Target: Response regulator transcription factor, from Streptomyces (possibly one domain of it). Sequence: MHRVLLTGGRALVRDAYARVIGASAGLTLQAQTPRLPDALAQLPSLRPDLLLIDADALPDPPVAASRPVLRQATAWTRLAVIGTIPTSDIVDFVRAGFTGILGRDIEAAHFVTALDLVSGGGLVISSPGSPLDIRDARAVAPPSALEHLSDRERQILALVATQRDNNALAQLLGLSPLTVKAHVNRILRKLGATSRAHLVAIAYESGLIVPGSPVPLP
Starting design, a 66-residue minibinder: SGKYIKYAQEEFGEVIYNKALAEAIDEILEELGVEPEDILGFHASPDGIVSLRIKELDEKVKKLLQ
Every structure and binding effect described here is computed, and none has been measured in a laboratory.

## Design 1: S45N + L57F + L65I

Q: Three mutations go into the starting design, which is the first incumbent. S45, on strand 1, has no steady target contact. L57, on helix 3, packs against the target's T99, G122 and L123. L65, near the end of helix 3, packs on T74, A96 and G97, and its backbone hydrogen-bonds to R71. What do a polar swap, an added ring and a reshaped aliphatic side chain do together?

A: The design scores about level with the incumbent, which stays in place. F57 keeps its old contacts and adds G121, while N45 only brushes H110. I65 keeps the backbone bond to R71 but packs on T74 alone. The binder also shifts in the model. Gains and losses may roughly cancel, since all three side chains at 57 and 65 are greasy.

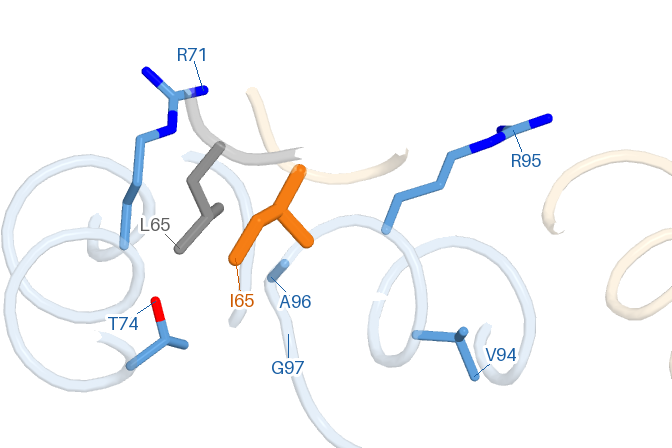
L65I beside the target's R71, T74, A96 and G97, with the old side chain in gray, the new one in orange and the target's residues in blue. The close-ups each come from a single predicted structure, whose polar contacts are dashed; the text counts only contacts that most of the models share.

## Design 2: L52Q + E56D

Q: L52 sits on strand 2, where its backbone pairs with the backbone of the target's L123 and its side chain packs on that same leucine. E56, in a loop, has no steady contact. Does the interface accept a polar glutamine at 52, with a shorter acid at 56?

A: The pair is predicted to be tolerated, with no clear change in score, and the incumbent stays. Q52 keeps both the backbone pairing and the packing on L123, and D56 still touches nothing steadily. Glutamine is polar but uncharged and still fairly long, which may be why it can cover L123.

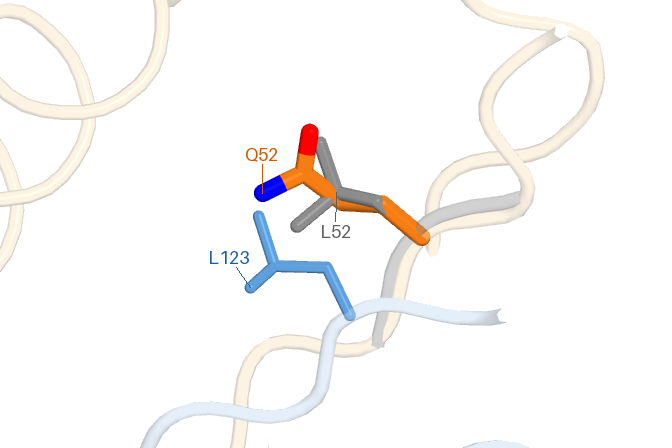
L52Q next to the target's L123.

## Design 3: I28R + L52R

Q: I28, on helix 2, packs on the target's V91 and V94. L52 pairs with L123 through its backbone and packs on it. Both become arginine, long and positively charged. Can they reach past the greasy patch to something useful?

A: This design falls far below the incumbent, which is kept. The model does not settle on a trustworthy placement for the binder, so no new contacts can be read. A likely reason is that two positive charges are costly to bury among valines and a leucine. The two mutations come together, so the blame cannot be divided.

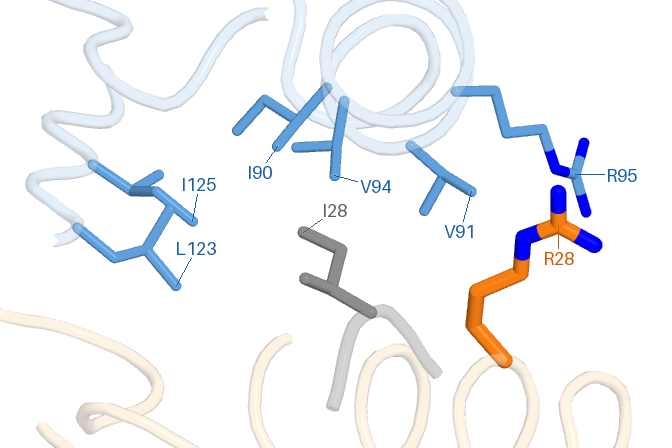
I28R near the target's V91, V94, L123 and I125.

## Design 4: E27Q + G48N

Q: E27, on helix 2, packs on V91 and forms a salt bridge with the target's R95. G48, on strand 2, pairs backbone to backbone with S127. One mutation removes a charge, and the other gives a bare glycine a polar side chain. Is the lost salt bridge decisive?

A: The modelled interface improves, and this design becomes the new incumbent. Q27 still packs on V91 but no longer has the salt bridge, and N48 keeps the backbone pairing with S127. Elsewhere, V61 loses its packing on G97. The contacts show losses and no gain, so they do not explain the result. Asparagine is less flexible than glycine, which may help the strand, but neither mutation is tested alone.

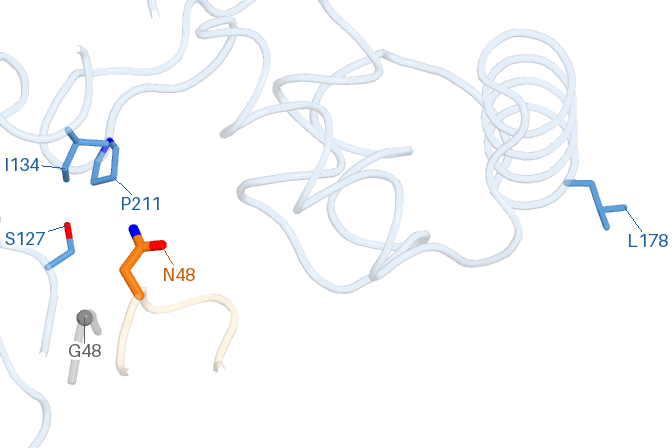
G48N near the target's S127, I134, L178 and P211.

## Design 5: Y17S + L52V + L64E

Q: The incumbent now carries Q27 and N48. Y17, in a loop, packs on the target's A201. L52 pairs with and packs on L123. L64, on helix 3, packs on V94. What happens when an aromatic ring goes, a leucine is trimmed and another leucine becomes an acid?

A: Little changes: the design scores about the same, and the incumbent holds. S17 and E64 lose their steady contacts, while V52 keeps both of its links to L123. L57 also picks up packing on G121. The contacts at 17 and 64 may therefore contribute little, although offsetting effects cannot be excluded.

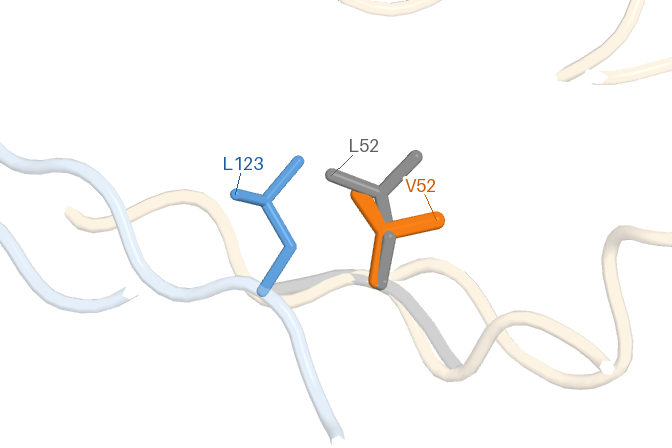
L52V against the target's L123.

## Design 6: N48T + R53L

Q: Both mutations lie on strand 2. N48 pairs with S127, backbone to backbone. R53 packs on the target's L117. Threonine is a common strand residue, and leucine looks like a natural partner for another leucine. Do they help?

A: The design scores below the incumbent, which remains. T48 now bonds to the backbone of S127 through its side chain, in place of the backbone pairing. L53 makes only light contact with L117 and G122. Leucine is shorter than arginine, which may explain its weaker reach, but the share of each mutation is unknown.

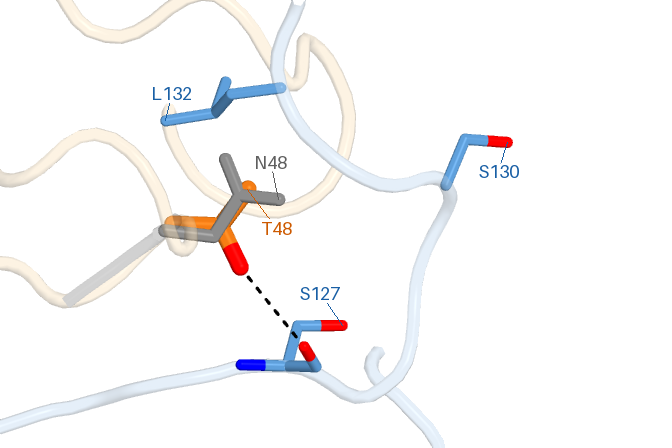
N48T around the target's S127, S130 and L132.

## Design 7: Q27I + E31W + P46W

Q: Q27 packs on V91. E31, one turn further along helix 2, forms a salt bridge with R95. P46, in a loop, has no steady contact. This design replaces them with greasy or aromatic side chains. Does more hydrophobic surface pay here?

A: Together they are predicted to weaken binding, and the incumbent is unchanged. I27 still packs on V91, and W31 packs on V91 and R95, but the salt bridge at 31 is gone. W46 merely grazes Y204. Trading an acid for a neutral ring beside an arginine may be part of the cost.

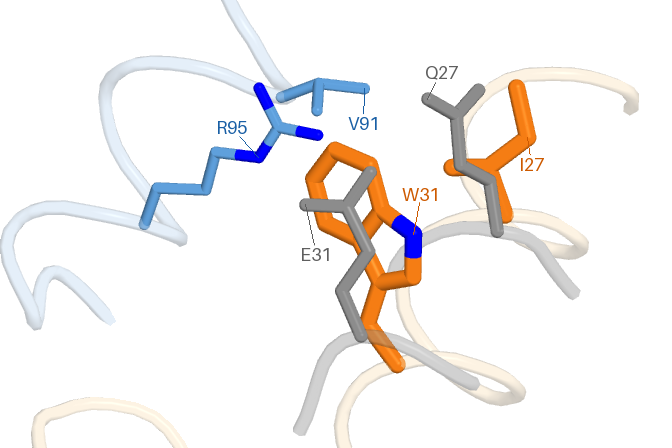
Q27I and E31W beside the target's V91 and R95.

## Design 8: A20Q + Q27K

Q: A20, on helix 2, packs on the target's T87. Q27 packs on V91, with R95 nearby. The mutations place a longer polar side chain at 20 and a positive charge at 27. Should the lysine be a problem so close to an arginine?

A: Not visibly: the score barely differs, and the incumbent stays. Q20 still packs on T87 and K27 still packs on V91, even though K27 now lies near the like charge of R95. Lysine is long and flexible, so it may cover V91 while keeping its charge in water.

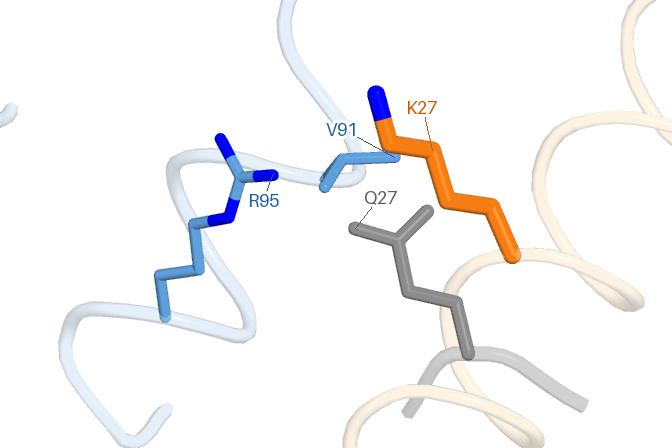
Q27K near the target's V91 and R95.

## Design 9: Q27Y + I28M + P46R

Q: Q27 packs on V91, I28 packs on V91 and V94, and P46 has no steady contact. Now 27 gains a bulky ring, 28 a long flexible side chain and 46 a positive charge. Methionine is still hydrophobic, so does the helix keep its grip?

A: The modelled interface deteriorates badly, and the incumbent is retained. Y27 hardly meets V91. M28 leaves V91 but packs on V94, L123 and I125, while R46 finds no steady partner. L32, V61 and L64 all keep or gain packing, so the contact list does not account for so large a drop.

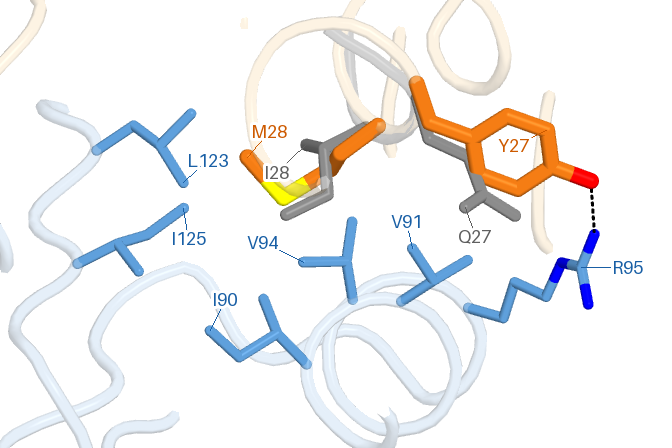
Q27Y and I28M near the target's V91, V94, L123 and I125.

## Design 10: Q27R + L65F

Q: Q27 packs on V91. L65 packs on R71, T74, A96 and G97, and its backbone hydrogen-bonds to R71. Arginine brings a positive charge towards R95, and phenylalanine brings a larger greasy surface to the end of helix 3. Which way does the score move?

A: Hardly at all, so the incumbent keeps its place. R27 still packs on V91 despite the like charge of R95. F65 packs on the same four residues but loses the backbone bond. V61 and K62 gain packing while R53 loses L117. The larger ring may offset the lost bond, though the pair hides any separate effects.

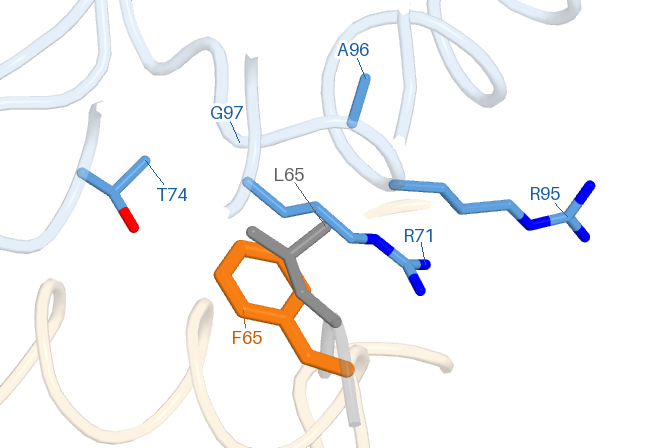
L65F among the target's R71, T74, A96 and G97.

## Design 11: I28L + L52E

Q: I28 packs on V91 and V94, and L52 pairs with and packs on L123. Leucine at 28 is about as mild a change as exists, while glutamate at 52 puts a negative charge against a leucine. Does the mild half carry the pair?

A: It does not: the design is predicted to be severely damaging to binding, and the incumbent stands. The model gives no reliable placement, so new contacts cannot be described. The charge at 52 is a plausible cause, because an acid gains nothing from a greasy neighbour, but I28L is never tested alone.

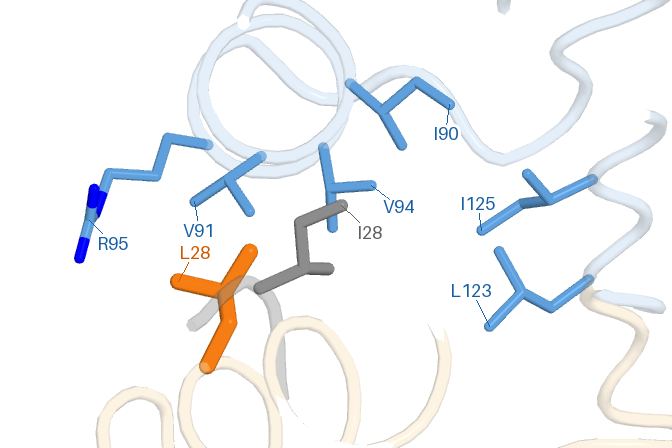
I28L near the target's V91, V94, L123 and I125.

## Design 12: K19R + A24G + V50A

Q: K19, on helix 2, has no steady contact, and A24 on the same helix only skims V91. V50, on strand 2, pairs backbone to backbone with I125. All three changes are small. Are they small in effect?

A: The design scores below the incumbent, which is not replaced. R19 just reaches D136, G24 still skims V91, and A50 keeps its backbone pairing. L21 and V61 gain packing, while R53 loses L117. Glycine tends to loosen helices, which may matter at 24, but the contacts do not settle which mutation costs most.

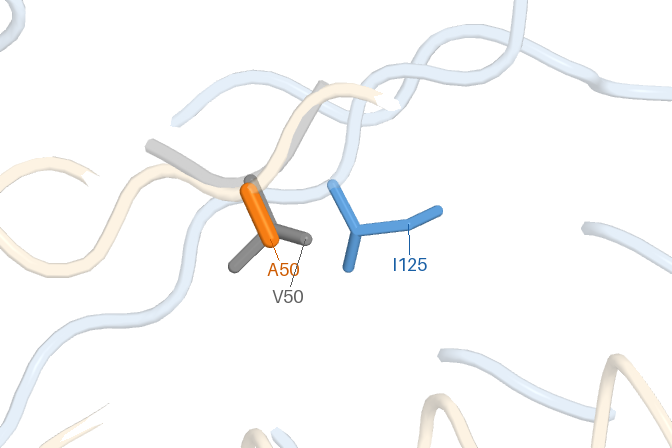
V50A beside the target's I125.

## Design 13: Y17L + I49L + L52A

Q: Y17 packs on A201. I49, on strand 2, packs on I106, H110 and S126. L52 pairs with and packs on L123. Every replacement is still hydrophobic, but the shapes differ and alanine is much smaller. Is being greasy enough?

A: Apparently not, as the design lands far below the incumbent, which stays. L17 has no steady contact, L49 loses I106, and A52 keeps its backbone pairing but no longer packs on L123. Alanine is probably too short to fill that space, though the three losses arrive together.

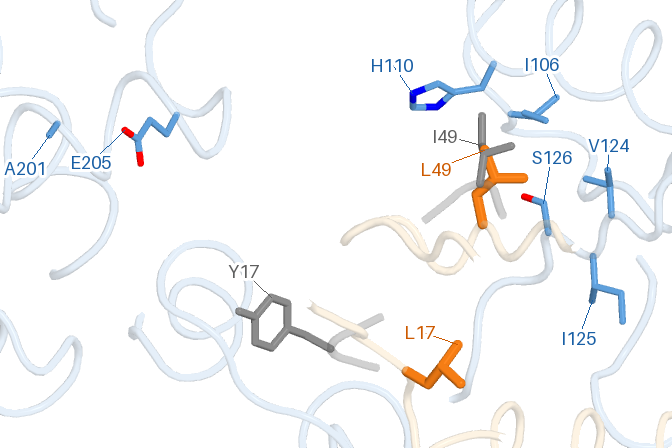
Y17L and I49L near the target's I106, H110, S126 and A201.

## Design 14: D26E + Q27E + I28V

Q: Three neighbours on helix 2 change. D26 has no steady contact, Q27 packs on V91, and I28 packs on V91 and V94. Q27E restores the starting residue, D26E lengthens an acid, and I28V trims a branched side chain. Does this stretch have room to improve?

A: The set is predicted to be advantageous, and it becomes the new incumbent. E27 packs on V91 and regains the salt bridge with R95. V28 keeps both valines and adds I125, while E26 still touches nothing steadily. A24 gains I90, L32 keeps V94, and R53 loses L117. Opposite charges at 27 and R95 may help, but no single mutation can be credited.

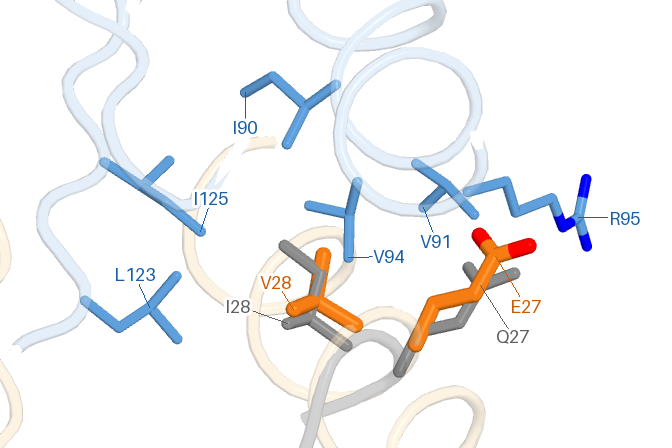
Q27E and I28V around the target's V91, V94, R95 and I125.

## Design 15: L32A + S51N

Q: The incumbent now has E26, E27, V28 and N48. L32, on helix 2, packs on V94. S51, on strand 2, lightly touches L117, L123 and V124. Can a longer polar side chain at 51 make up for a much smaller one at 32?

A: The design is predicted to weaken binding, so the incumbent remains. A32 has no steady contact. N51 does pack on L117 and V124, but L21 loses S127. The loss of leucine's greasy surface against V94 is a likely contributor.

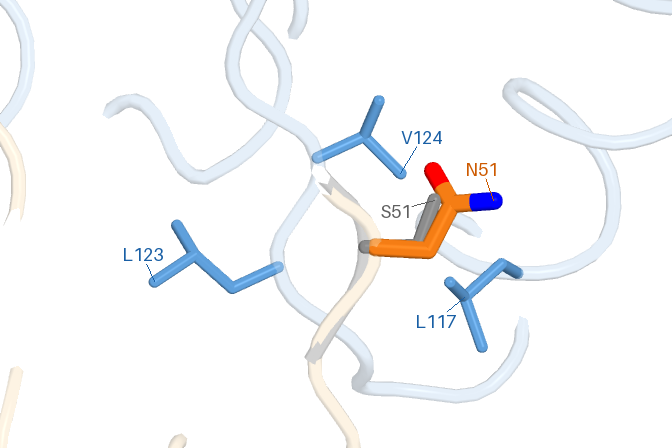
S51N near the target's L117, L123 and V124.

## Design 16: I49F + L52I + L57R

Q: I49 packs on I106, H110 and S126. L52 pairs with and packs on L123. L57 packs on T99, G122 and L123. An aromatic ring, a branched aliphatic and a positive charge replace them, the last one near the target's R78. Does the charge spoil the set?

A: No clear change appears, and the incumbent is kept. F49 packs on I106, H110, T113, A114 and V124, and I52 keeps both links to L123. R57 sits near the like charge of R78, yet it packs on T99 and G121 and hydrogen-bonds to T99 and to the backbones of V118 and G122. Those bonds may offset the repulsion.

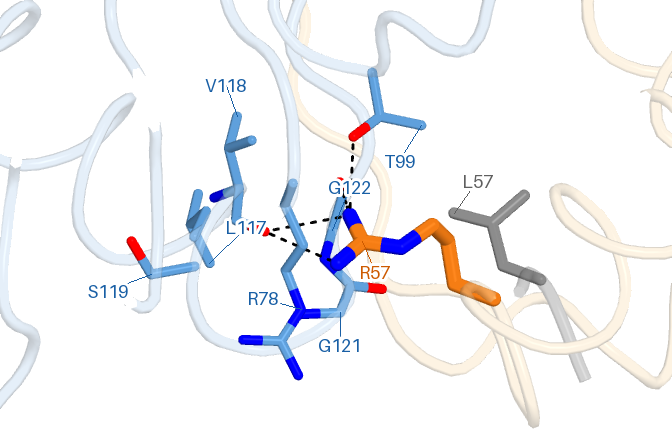
L57R among the target's R78, T99, V118 and G122.

## Design 17: N48H + V50W

Q: N48 and V50, both on strand 2, pair backbone to backbone with S127 and I125. Histidine and tryptophan are much bulkier. Does the strand accept them?

A: The score drops far below the incumbent, which stays. Both backbone pairings survive, and H48 even packs on S127, but the binder shifts and A20 loses T87. Tryptophan's bulk may force that shift, though the two mutations are not separated.

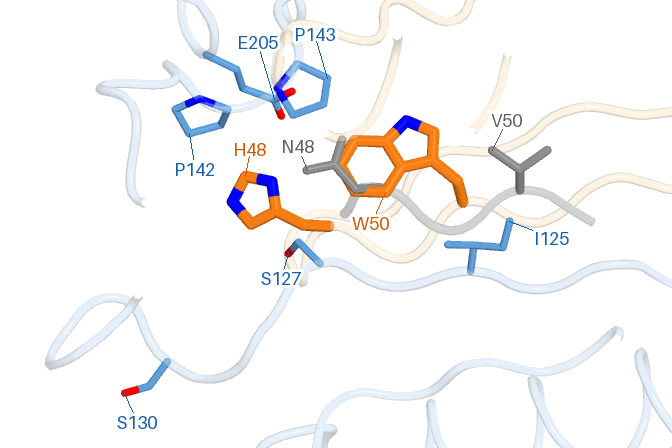
N48H and V50W near the target's I125, S127 and E205.

## The final design

The incumbent from Design 14 is the overall best, and it is predicted to bind better than the starting design. It differs from the start by D26E + I28V + G48N, with E27 back in place.

SGKYIKYAQEEFGEVIYNKALAEAIEEVLEELGVEPEDILGFHASPDNIVSLRIKELDEKVKKLLQ

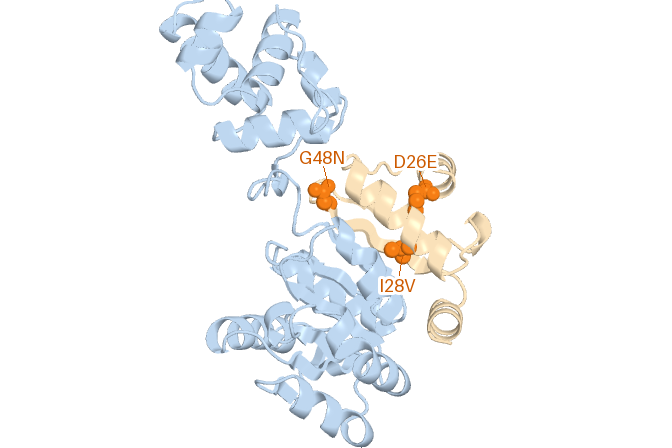
The whole final complex, with the target in pale blue, the binder in pale orange and the side chains that differ from the start as orange spheres.

## What this target wants from a binder

The predictions favor a helix 2 with a greasy face and an acidic edge. At 28, valine belongs to the best design and isoleucine to the earlier incumbents, while arginine, methionine and leucine appear only in sets that fall far behind. Leucine at 32 covers V94, and the one set that shortens it loses ground. Glutamate suits 27 and 31, near R95, but 27 is forgiving: glutamine, lysine and arginine also hold up there.

Strand 2 is the other anchor, pairing its backbone with L123, I125 and S127. Position 52 accepts leucine, valine, isoleucine or glutamine. Alanine and charged residues there occur only in badly failing sets, so they are best avoided. Valine is the safest choice at 50, since the sets with alanine and tryptophan both do worse. Asparagine at 48 is carried in the best design, and isoleucine or phenylalanine can serve at 49.

Helix 3 looks more permissive, with several swaps at 57, 64 and 65 leaving the score level. Most mutations were tried in company, so these preferences are leads to test one at a time.